# Reshaping a nanobody against an Hpt domain

The nanobody covers a helical surface on an Hpt domain-containing protein from Opitutaceae, where leucine, valine and other nonpolar side chains lie among polar and charged ones.

Target sequence, possibly one domain of the protein: MDTSPSNPPNLALAQLMDVVGPESTRDLVSTYLKEFDGLIRTMAGGDREAQHRATHALKSSSRHMGLLTLSGRLQALESRLLTPGGQITAQDLAAVTEEFNRASKPLRTFVHTGG

Starting nanobody: QVQLQESGGGLVQAGGSLRLSCAASGSIDGFFLMGWYRQAPGKQRELVAAILMFGHLVYANSVKGRFTISRDNAANTVYLQMNSLKPEDTAVYYCNVNLDWLAPDGTDYWGQGTQVTVSS

A model of the two together, with the target as the first chain:
Amino acid sequence: MDTSPSNPPNLALAQLMDVVGPESTRDLVSTYLKEFDGLIRTMAGGDREAQHRATHALKSSSRHMGLLTLSGRLQALESRLLTPGGQITAQDLAAVTEEFNRASKPLRTFVHTGG
Amino acid sequence: QVQLQESGGGLVQAGGSLRLSCAASGSIDGFFLMGWYRQAPGKQRELVAAILMFGHLVYANSVKGRFTISRDNAANTVYLQMNSLKPEDTAVYYCNVNLDWLAPDGTDYWGQGTQVTVSS
């Protein structure tokens, strides 16, 4: 996915840019990228309610950033947390992190080349 | 389904203040963007102020330092405090909530608008 300067990396971010402009869009994307590690750490924790809230938050924010594959993976994990005895494993977190690293590359380019 | 009702508009002298309210019927949790637009006669509708996901606040340059957007989750209401009003702020103000802009069947909700008139 090519992200020339000023070009949003997907339709979701293009629509946001039309509404709030490129600077605010880059700021929002930058915040999303920075929040990922904290949300993953919470998903790895032992508090099931906190795990569910973090999973839901990352699912929702990933969708709004246009990262639909990642959002779909997080939806599956959220559903598992609602099942009695369901657990998020270290393998699940590694898979989410790997997808994030792949899918976020155009977002990182967008944030850096707009400056 | 979300319905939005604005209130708080009116006639005010330059330098005065008004507070607009936007009450939502239905859940606005998980919103993508919520805020206020305005449209003056003969002009295109423009964003005035918004709360984005993560709590980011956006203001049009023309209102920075004078207007403050906020929300009350318990009352399901979004507010726009407008201070130091100028005649140029005269417009119909619309509340807008976008819950999920990837949904094709409409997640973009608008109020009917409330008139703000600032006399010199």
């Amino acid at each position: 996915m090519d992200t020339s300067p000023s070009n949003p990396p997907n339709l979701a971010l293009a629509q946001l840019m039309d509404v709030v402009g490129p600077e605010s869009t880059r700021d929002l994307v930058s915040t999303y990228l920075k929040e990922f590690d904290g949300l993953i750490r919470t998903m790895a924790g032992g508090d099931r309610e906190a795990q569910h809230r973090a999973t839901h938050a990352l699912k929702s924010s990933s969708r709004h950033m246009g990262l639909l594959t990642l959002s779909g993976r997080l939806q599956a994990l959220e559903s598992r947390l609602l099942t009695p005895g369901g657990q998020i494993t270290a393998q699940d977190l590694a898979a989410v992190t790997e997808e994030f690293n792949r899918a976020s590359k155009p977002l990182r380019t967008f944030v850096h080349t707009g400056g | 389904q979300v319905q939005l009702q604005e209130s708080g508009g009116g006639l005010v002298q330059a330098g005065g203040s008004l507070r607009l309210s936007c009450a939502a019927s239905g859940s606005i949790d998980g919103f993508f963007l919520m805020g206020w637009y305005r449209q003056a006669p003969g002009k295109q509708r423009e964003l005035v102020a918004a709360i984005l996901m993560f709590g980011h606040l956006v203001y049009a340059n023309s209102v920075k330092g004078r207007f403050t957007i906020s929300r009350d989750n318990a009352a399901n209401t979004v507010y726009l405090q407008m201070n130091s009003l100028k005649p140029e702020d005269t417009a119909v103000y619309y509340c807008n909530v976008n819950l999920d802009w990837l949904a094709p069947d409409g997640t973009d909700y608008w109020g009917q608008g409330t008139q703000v008139t600032v006399s010199s």

All structures and binding outcomes here come from prediction, and none has been measured. Residues are numbered sequentially along each chain, not by an antibody scheme. Every mutation is in the binder, and each variant is built on and compared with the best design so far.

## Trp101Phe

What does a smaller ring do in CDR3? Trp101Phe is predicted to be harmless. Both rings touch target Gln15 and Leu16, while phenylalanine trades target His64 for Val19, perhaps an even exchange. The starting design stays.

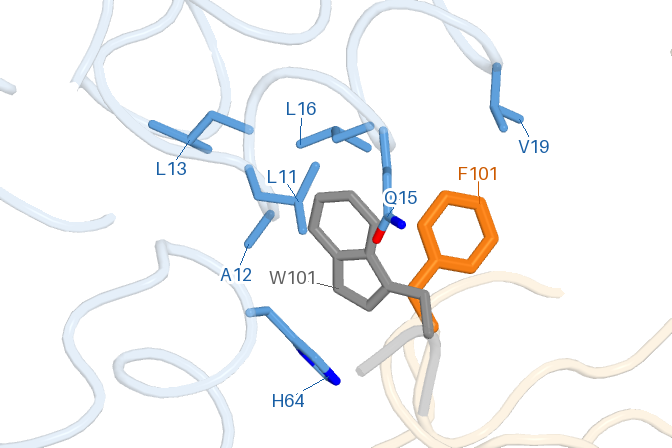
Trp101Phe near target Gln15, Leu16, Val19 and His64, with the old side chain gray, the new one orange and target residues blue. These views use one predicted model apiece and draw its polar contacts as dashes; the text counts only contacts that most of the models share.

## Phe54Val/Trp101Met

What if CDR2 and CDR3 each give up an aromatic residue? With Phe54Val/Trp101Met, computed binding goes down sharply. Binder Phe54 normally lies against target Leu28, Thr31, Tyr32 and Ser61, and Trp101 against target Gln15, Leu16 and His64. The variant cannot be placed reliably, and the two mutations' effects cannot be separated.

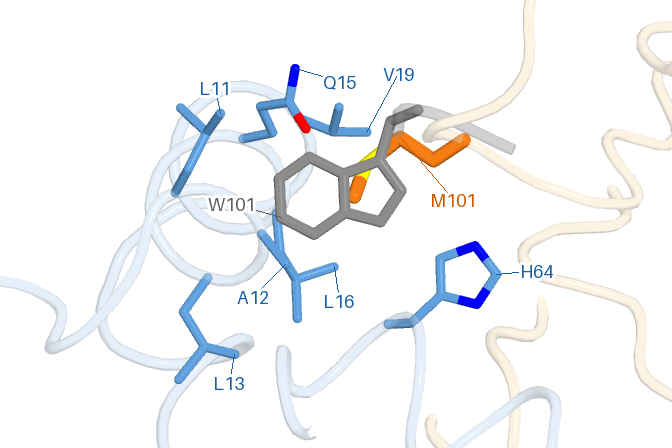
Trp101Met with target Gln15, Leu16, Val19 and His64.

## Met53Phe

How does a ring compare with a flexible chain in CDR2? Met53Phe leaves computed binding about level. The side chain keeps target Leu28 and His64 and swaps Ser61 for Met65. A hydrogen bond forms between the binder's Gly30 backbone and target His64, possibly offsetting one lost between binder His56 and target Thr31. Methionine stays.

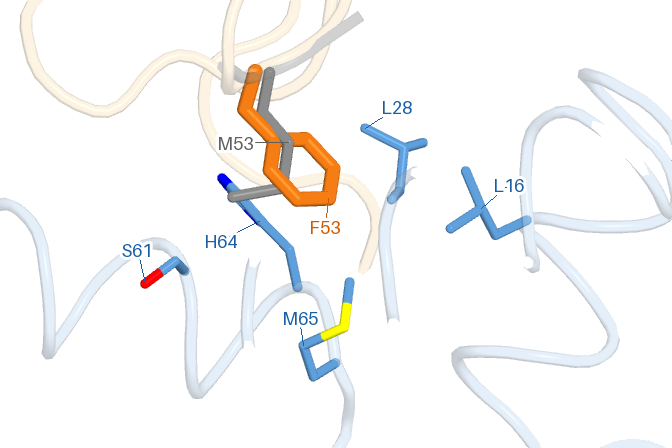
Met53Phe among target Leu28, Ser61, His64 and Met65.

## Met53Tyr

And if that ring carries a hydroxyl? Met53Tyr is predicted to be harmful. Tyrosine keeps methionine's contacts and adds target Met65, while binder His56 loses its bond to target Thr31. Phenylalanine loses that bond too without penalty, so the cost may lie in accommodating the hydroxyl.

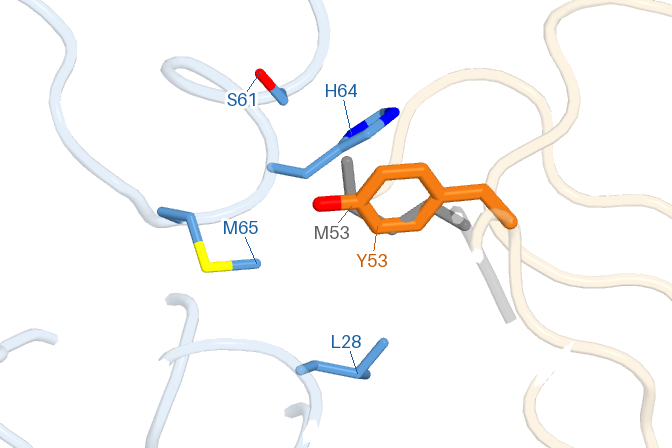
Met53Tyr among target Leu28, Ser61, His64 and Met65.

## Phe31Leu/Phe32Tyr

How does CDR1 respond to changes in neighboring rings? Phe31Leu/Phe32Tyr is about even by the score and is not kept. Neither residue at binder position 31 holds a lasting target contact, and Tyr32 meets target Leu16 and His64 just as phenylalanine does.

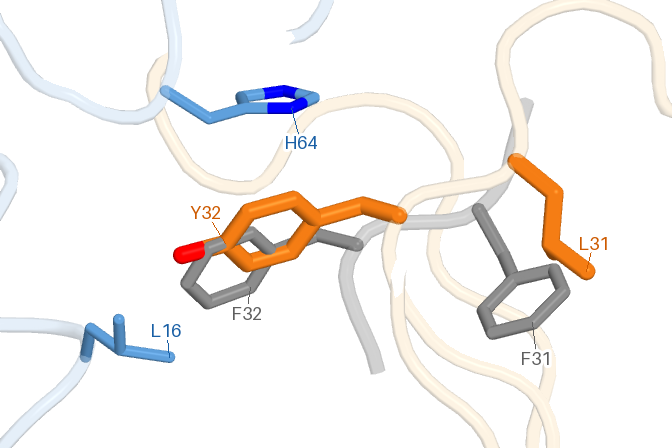
Phe31Leu/Phe32Tyr with target Leu16 and His64.

## Leu52Trp/Leu99Phe

What happens when two leucines become aromatic? Leu52Trp/Leu99Phe is predicted to be helpful and becomes the best design so far. In CDR2, Leu52 touches target Val20 and Leu28, whereas the broad Trp52 ring spans target Leu28, Thr31, Tyr32 and Met65. In CDR3, position 99 stays marginal, grazing target His64 and now Ser60.

The neighbors adjust as well. Binder Met53 trades target His64 for Ala57, binder Phe54 leaves target Thr31 and reaches Glu35 and Leu39, and binder His56 loses its hydrogen bond. Wider CDR2 packing may explain the gain, but neither mutation is tested alone.

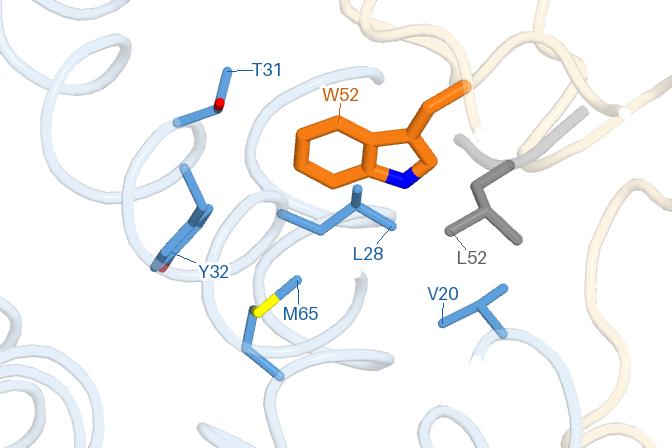
Leu52Trp with target Val20, Leu28, Thr31, Tyr32 and Met65.

## His56Ile

What does a branched, nonpolar residue do in place of the CDR2 histidine? His56Ile is far inferior by the score. Histidine rests on target Asp27 and Leu28; isoleucine keeps Leu28 but exchanges Asp27 for Thr31. Binder Trp52 loses target Thr31 and Tyr32, which suggests that isoleucine disturbs the packing nearby.

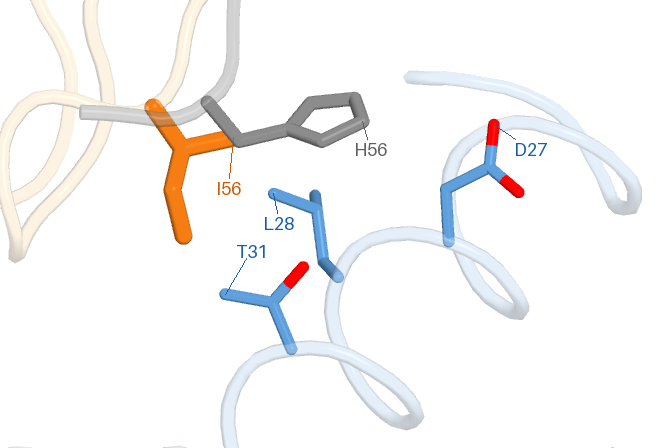
His56Ile beside target Asp27, Leu28 and Thr31.

## Phe54Val

How does valine fare at position 54 as a single mutation? Phe54Val is predicted to be very harmful. In the best design so far, the ring reaches target Glu35, Leu39, Ala57 and Ser61. Valine is probably too short to cover that patch, though the model gives no dependable placement to inspect.

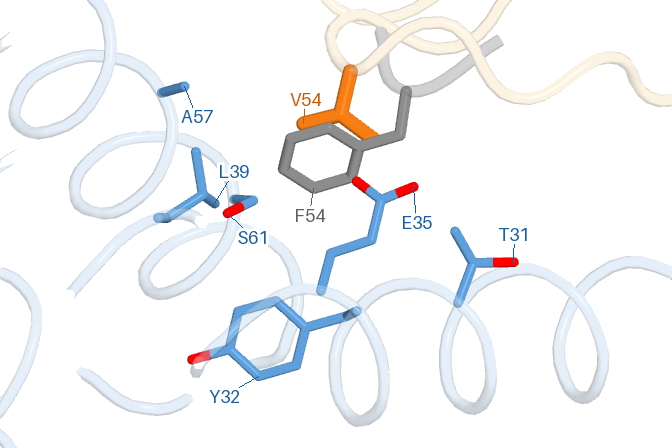
Phe54Val with target Glu35, Leu39, Ala57 and Ser61.

## Leu102Phe

What comes of another ring in CDR3? With Leu102Phe, computed binding goes up, and the mutation is carried forward. Phenylalanine preserves leucine's contacts with target Arg63 and His64, including the backbone hydrogen bond to Arg63, and adds target Ala12 and Gln15. Bridging the two stretches of helix seems to outweigh a lost hydrogen bond from binder Asp100 to target His64.

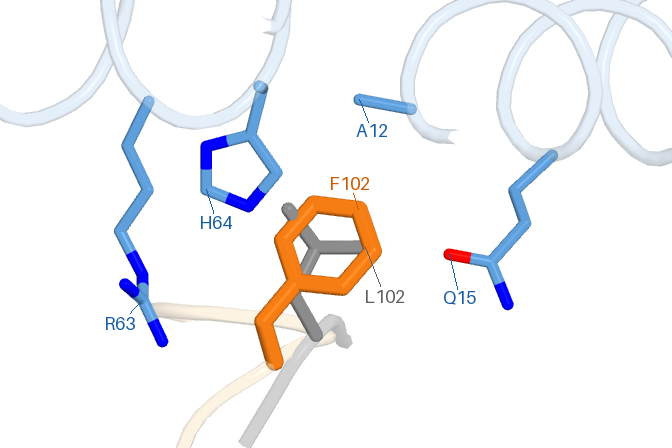
Leu102Phe with target Ala12, Gln15, Arg63 and His64.

## Trp52Leu/Phe102Val

What if positions 52 and 102 both shrink? Trp52Leu/Phe102Val is predicted to be harmless, though it is not adopted. Leu52 retains only target Leu28, and Val102 only target Arg63. Binder Phe32 and Phe54 pick up target Leu28, but Phe54 also loses target Leu39 and Ala57. Repacking may compensate, yet the contacts do not fully explain the tie.

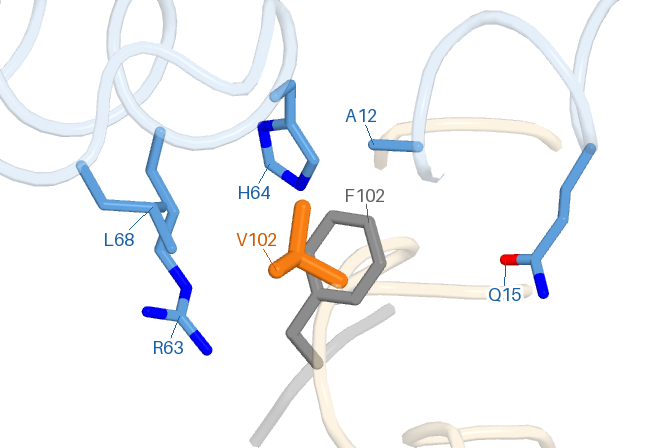
Phe102Val with target Ala12, Gln15, Arg63 and His64.

## Met53Arg

How does position 53 take a positive charge? Met53Arg sends computed binding steeply down. Methionine sits against target Ala57 and Ser61, small residues that offer no countercharge. Arginine may be too bulky or too costly to bury there, but no trustworthy complex emerges to show this.

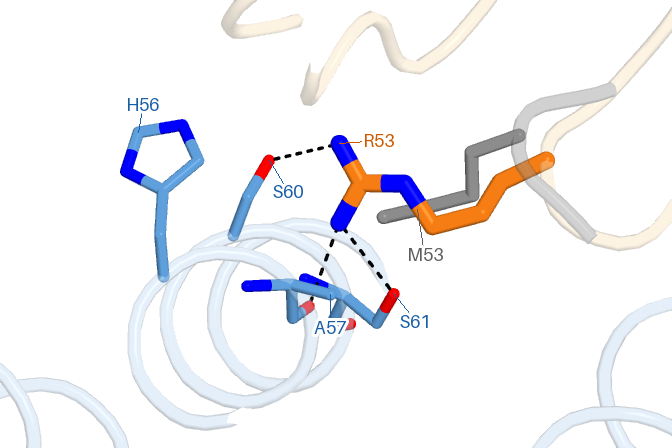
Met53Arg near target His56, Ala57, Ser60 and Ser61.

## Gly30Asp/Val58Asn

What do polar substitutions in CDR1 and CDR2 bring? Gly30Asp/Val58Asn is much inferior by the score. Asp30 touches target His56 but lacks glycine's backbone hydrogen bond to it. Asn58 replaces valine's packing against target Val20 and Ser24 with a hydrogen bond to Ser24. Binder Leu47, in the framework, also loses target Val19 and Val20. Either mutation could be responsible.

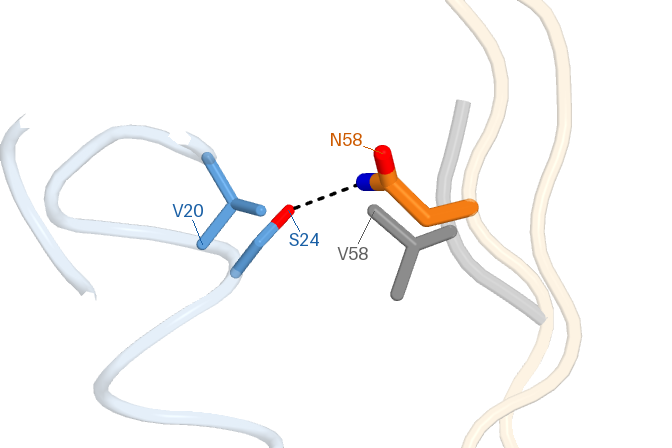
Val58Asn beside target Val20 and Ser24.

## Trp52Tyr

How does a different aromatic residue behave at position 52? Trp52Tyr is predicted to be severely harmful. Tryptophan covers target Leu28, Thr31, Tyr32 and Met65, while the tyrosine variant finds no convincing fit. Since leucine is tolerated here in another variant, size alone is an unlikely cause; the ring's shape or hydroxyl may suit this largely nonpolar patch poorly.

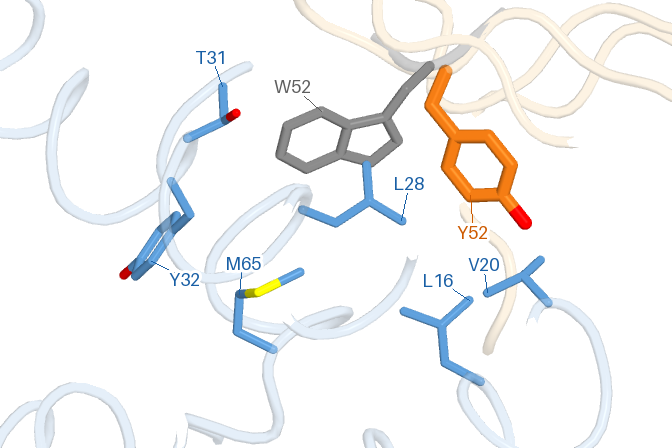
Trp52Tyr with target Leu28, Thr31, Tyr32 and Met65.

## Ala103Asp

What does another acid do near target Arg63? Ala103Asp makes little difference to computed binding. Both alanine and aspartate only brush the arginine from this CDR3 position, and no new salt bridge appears. Alanine is retained.

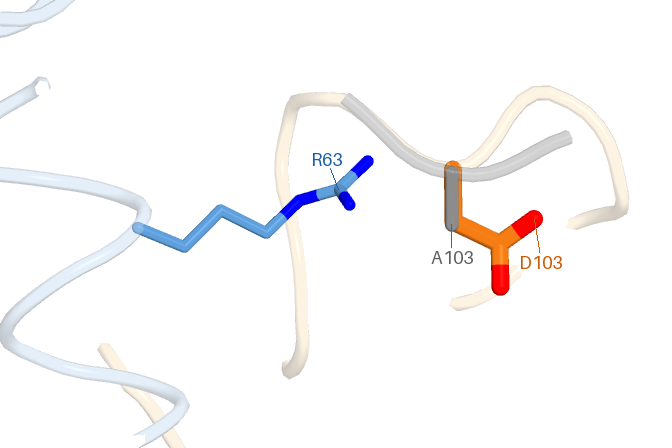
Ala103Asp near target Arg63.

## Gly30Asp/His56Ile

How do these CDR1 and CDR2 mutations act together? Computed binding goes far down with Gly30Asp/His56Ile. Position 30 loses its backbone bond to target His56 and scarcely reaches it. Binder Ile56 again trades target Asp27 for Thr31, and binder Trp52 shifts from target Thr31 and Tyr32 to Leu16 and Val20. His56Ile is already costly alone, so aspartate's share is unknown.

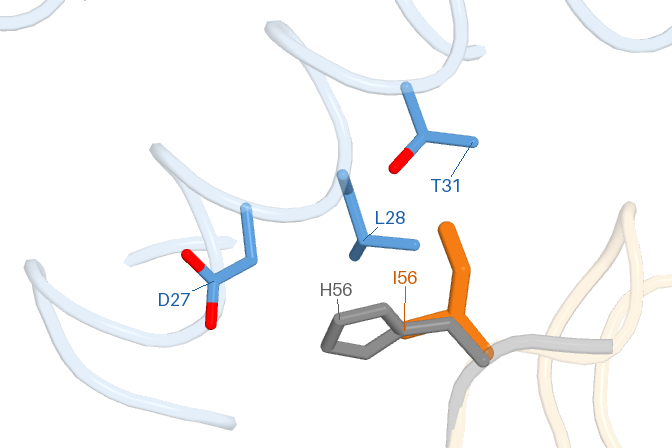
His56Ile with target Asp27, Leu28 and Thr31.

## Phe54Lys/His56Asn

What if CDR2 becomes more polar? Phe54Lys/His56Asn is predicted to be strongly harmful. Lysine keeps target Glu35, with no salt bridge, and gives up target Leu39, Ala57 and Ser61. Asparagine leaves target Asp27 and hydrogen-bonds to Thr31. The whole binder shifts, plausibly for want of the Phe54 ring, although both mutations may contribute.

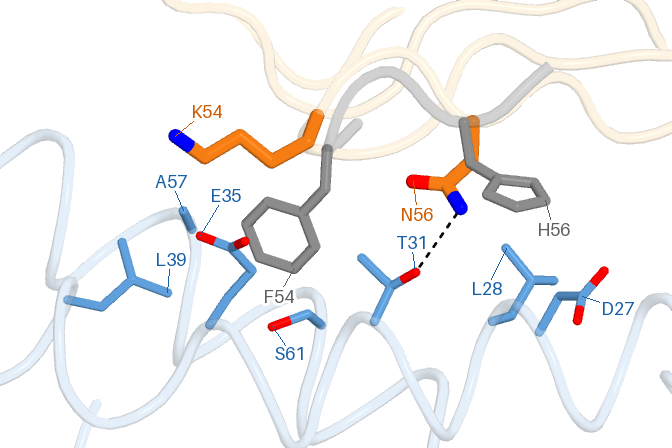
Phe54Lys/His56Asn with target Asp27, Thr31, Glu35, Leu39, Ala57 and Ser61.

## Phe102Trp

What follows from enlarging the ring at position 102? By the score, Phe102Trp is far inferior. Tryptophan keeps target Ala12 and Arg63 and reaches Leu68, but loses Gln15 and His64. Its hydrogen bond goes to the backbone of target Arg63, and binder Asp100 loses target His64. The extra bulk appears to reseat the loop.

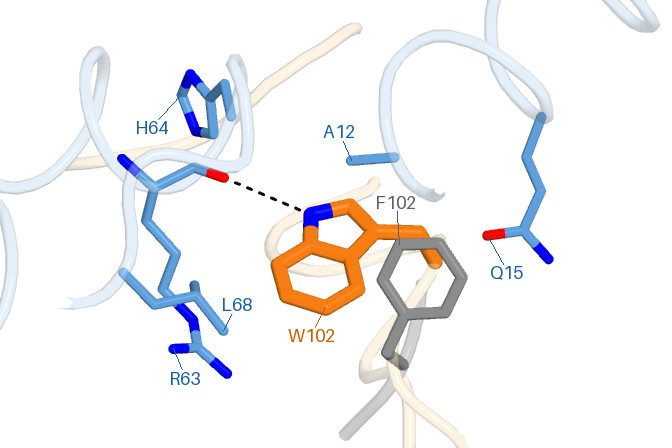
Phe102Trp, with the old binder laid onto the new pose, near target Ala12, Gln15, Arg63, His64 and Leu68.

## Asp100Lys

What does reversing a CDR3 charge do? Asp100Lys drives computed binding down heavily. Aspartate forms a salt bridge with target Arg63 and touches His64, whereas lysine finds no stable partner, probably because like charges repel. Binder Trp101 also loses its packing and backbone hydrogen bond to target His64, and binder Phe102 loses target Gln15.

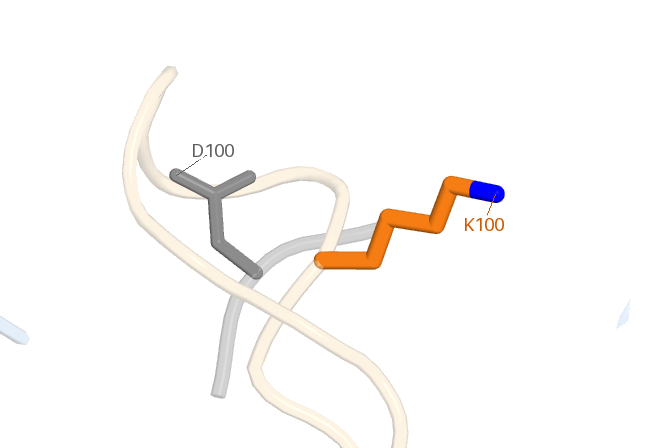
Asp100Lys, with the old binder laid onto the new pose and no target residue close enough to draw.

## Met53Asn

How does a short, neutral amide fare at position 53? Met53Asn is predicted to be highly harmful. A hydrogen bond to target Ser61 replaces packing against Ala57 and Ser61, and binder Leu47, His56 and Val58 lose target Val19, Leu28 and Val20, respectively. The new bond apparently cannot repay the lost nonpolar contact.

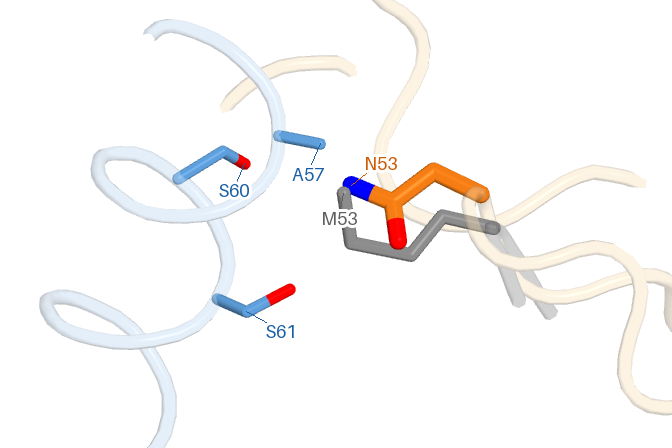
Met53Asn near target Ala57, Ser60 and Ser61.

## Leu52Trp/Leu99Phe/Leu102Phe

The best design overall carries Leu52Trp/Leu99Phe/Leu102Phe and is far superior to the start by the score.

Final nanobody: QVQLQESGGGLVQAGGSLRLSCAASGSIDGFFLMGWYRQAPGKQRELVAAIWMFGHLVYANSVKGRFTISRDNAANTVYLQMNSLKPEDTAVYYCNVNFDWFAPDGTDYWGQGTQVTVSS

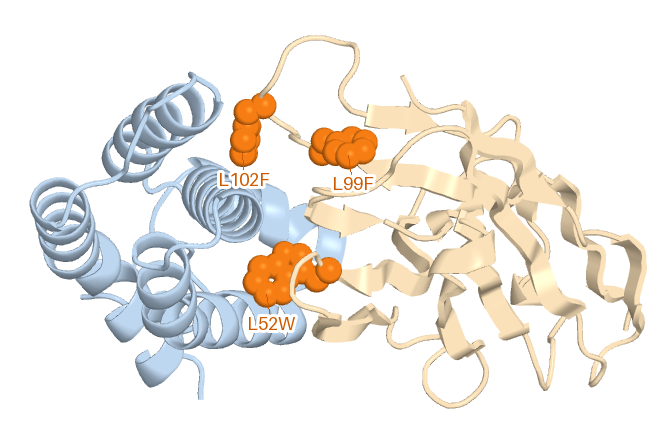
The final complex, with the target pale blue, the binder pale orange and the side chains that differ from the start as orange spheres.

## What this target wants from a binder

The predictions favor broad nonpolar packing from CDR2: Trp52 over target Leu28, Thr31, Tyr32 and Met65, Met53 against target Ala57 and Ser61, and the Phe54 ring reaching target Glu35 and Leu39. Binder His56 is best left beside target Asp27. Binder Phe32 covers target Leu16 and His64, while binder Tyr37, Leu47 and Val58 together cover target Val19 and Val20.

In CDR3, they favor an acid at position 100 to pair with target Arg63, an aromatic residue at 101 against target Leu16, and phenylalanine at 102 reaching target Ala12 and Gln15. The rings at binder positions 52 and 102 are not indispensable, since leucine and valine together do about as well.

In the binder, the predictions argue against polar or charged residues at 53, removing the ring at 54, tyrosine at 52, isoleucine at 56, lysine at 100 and tryptophan at 102. On this surface, trading nonpolar packing for a lone hydrogen bond is not expected to pay.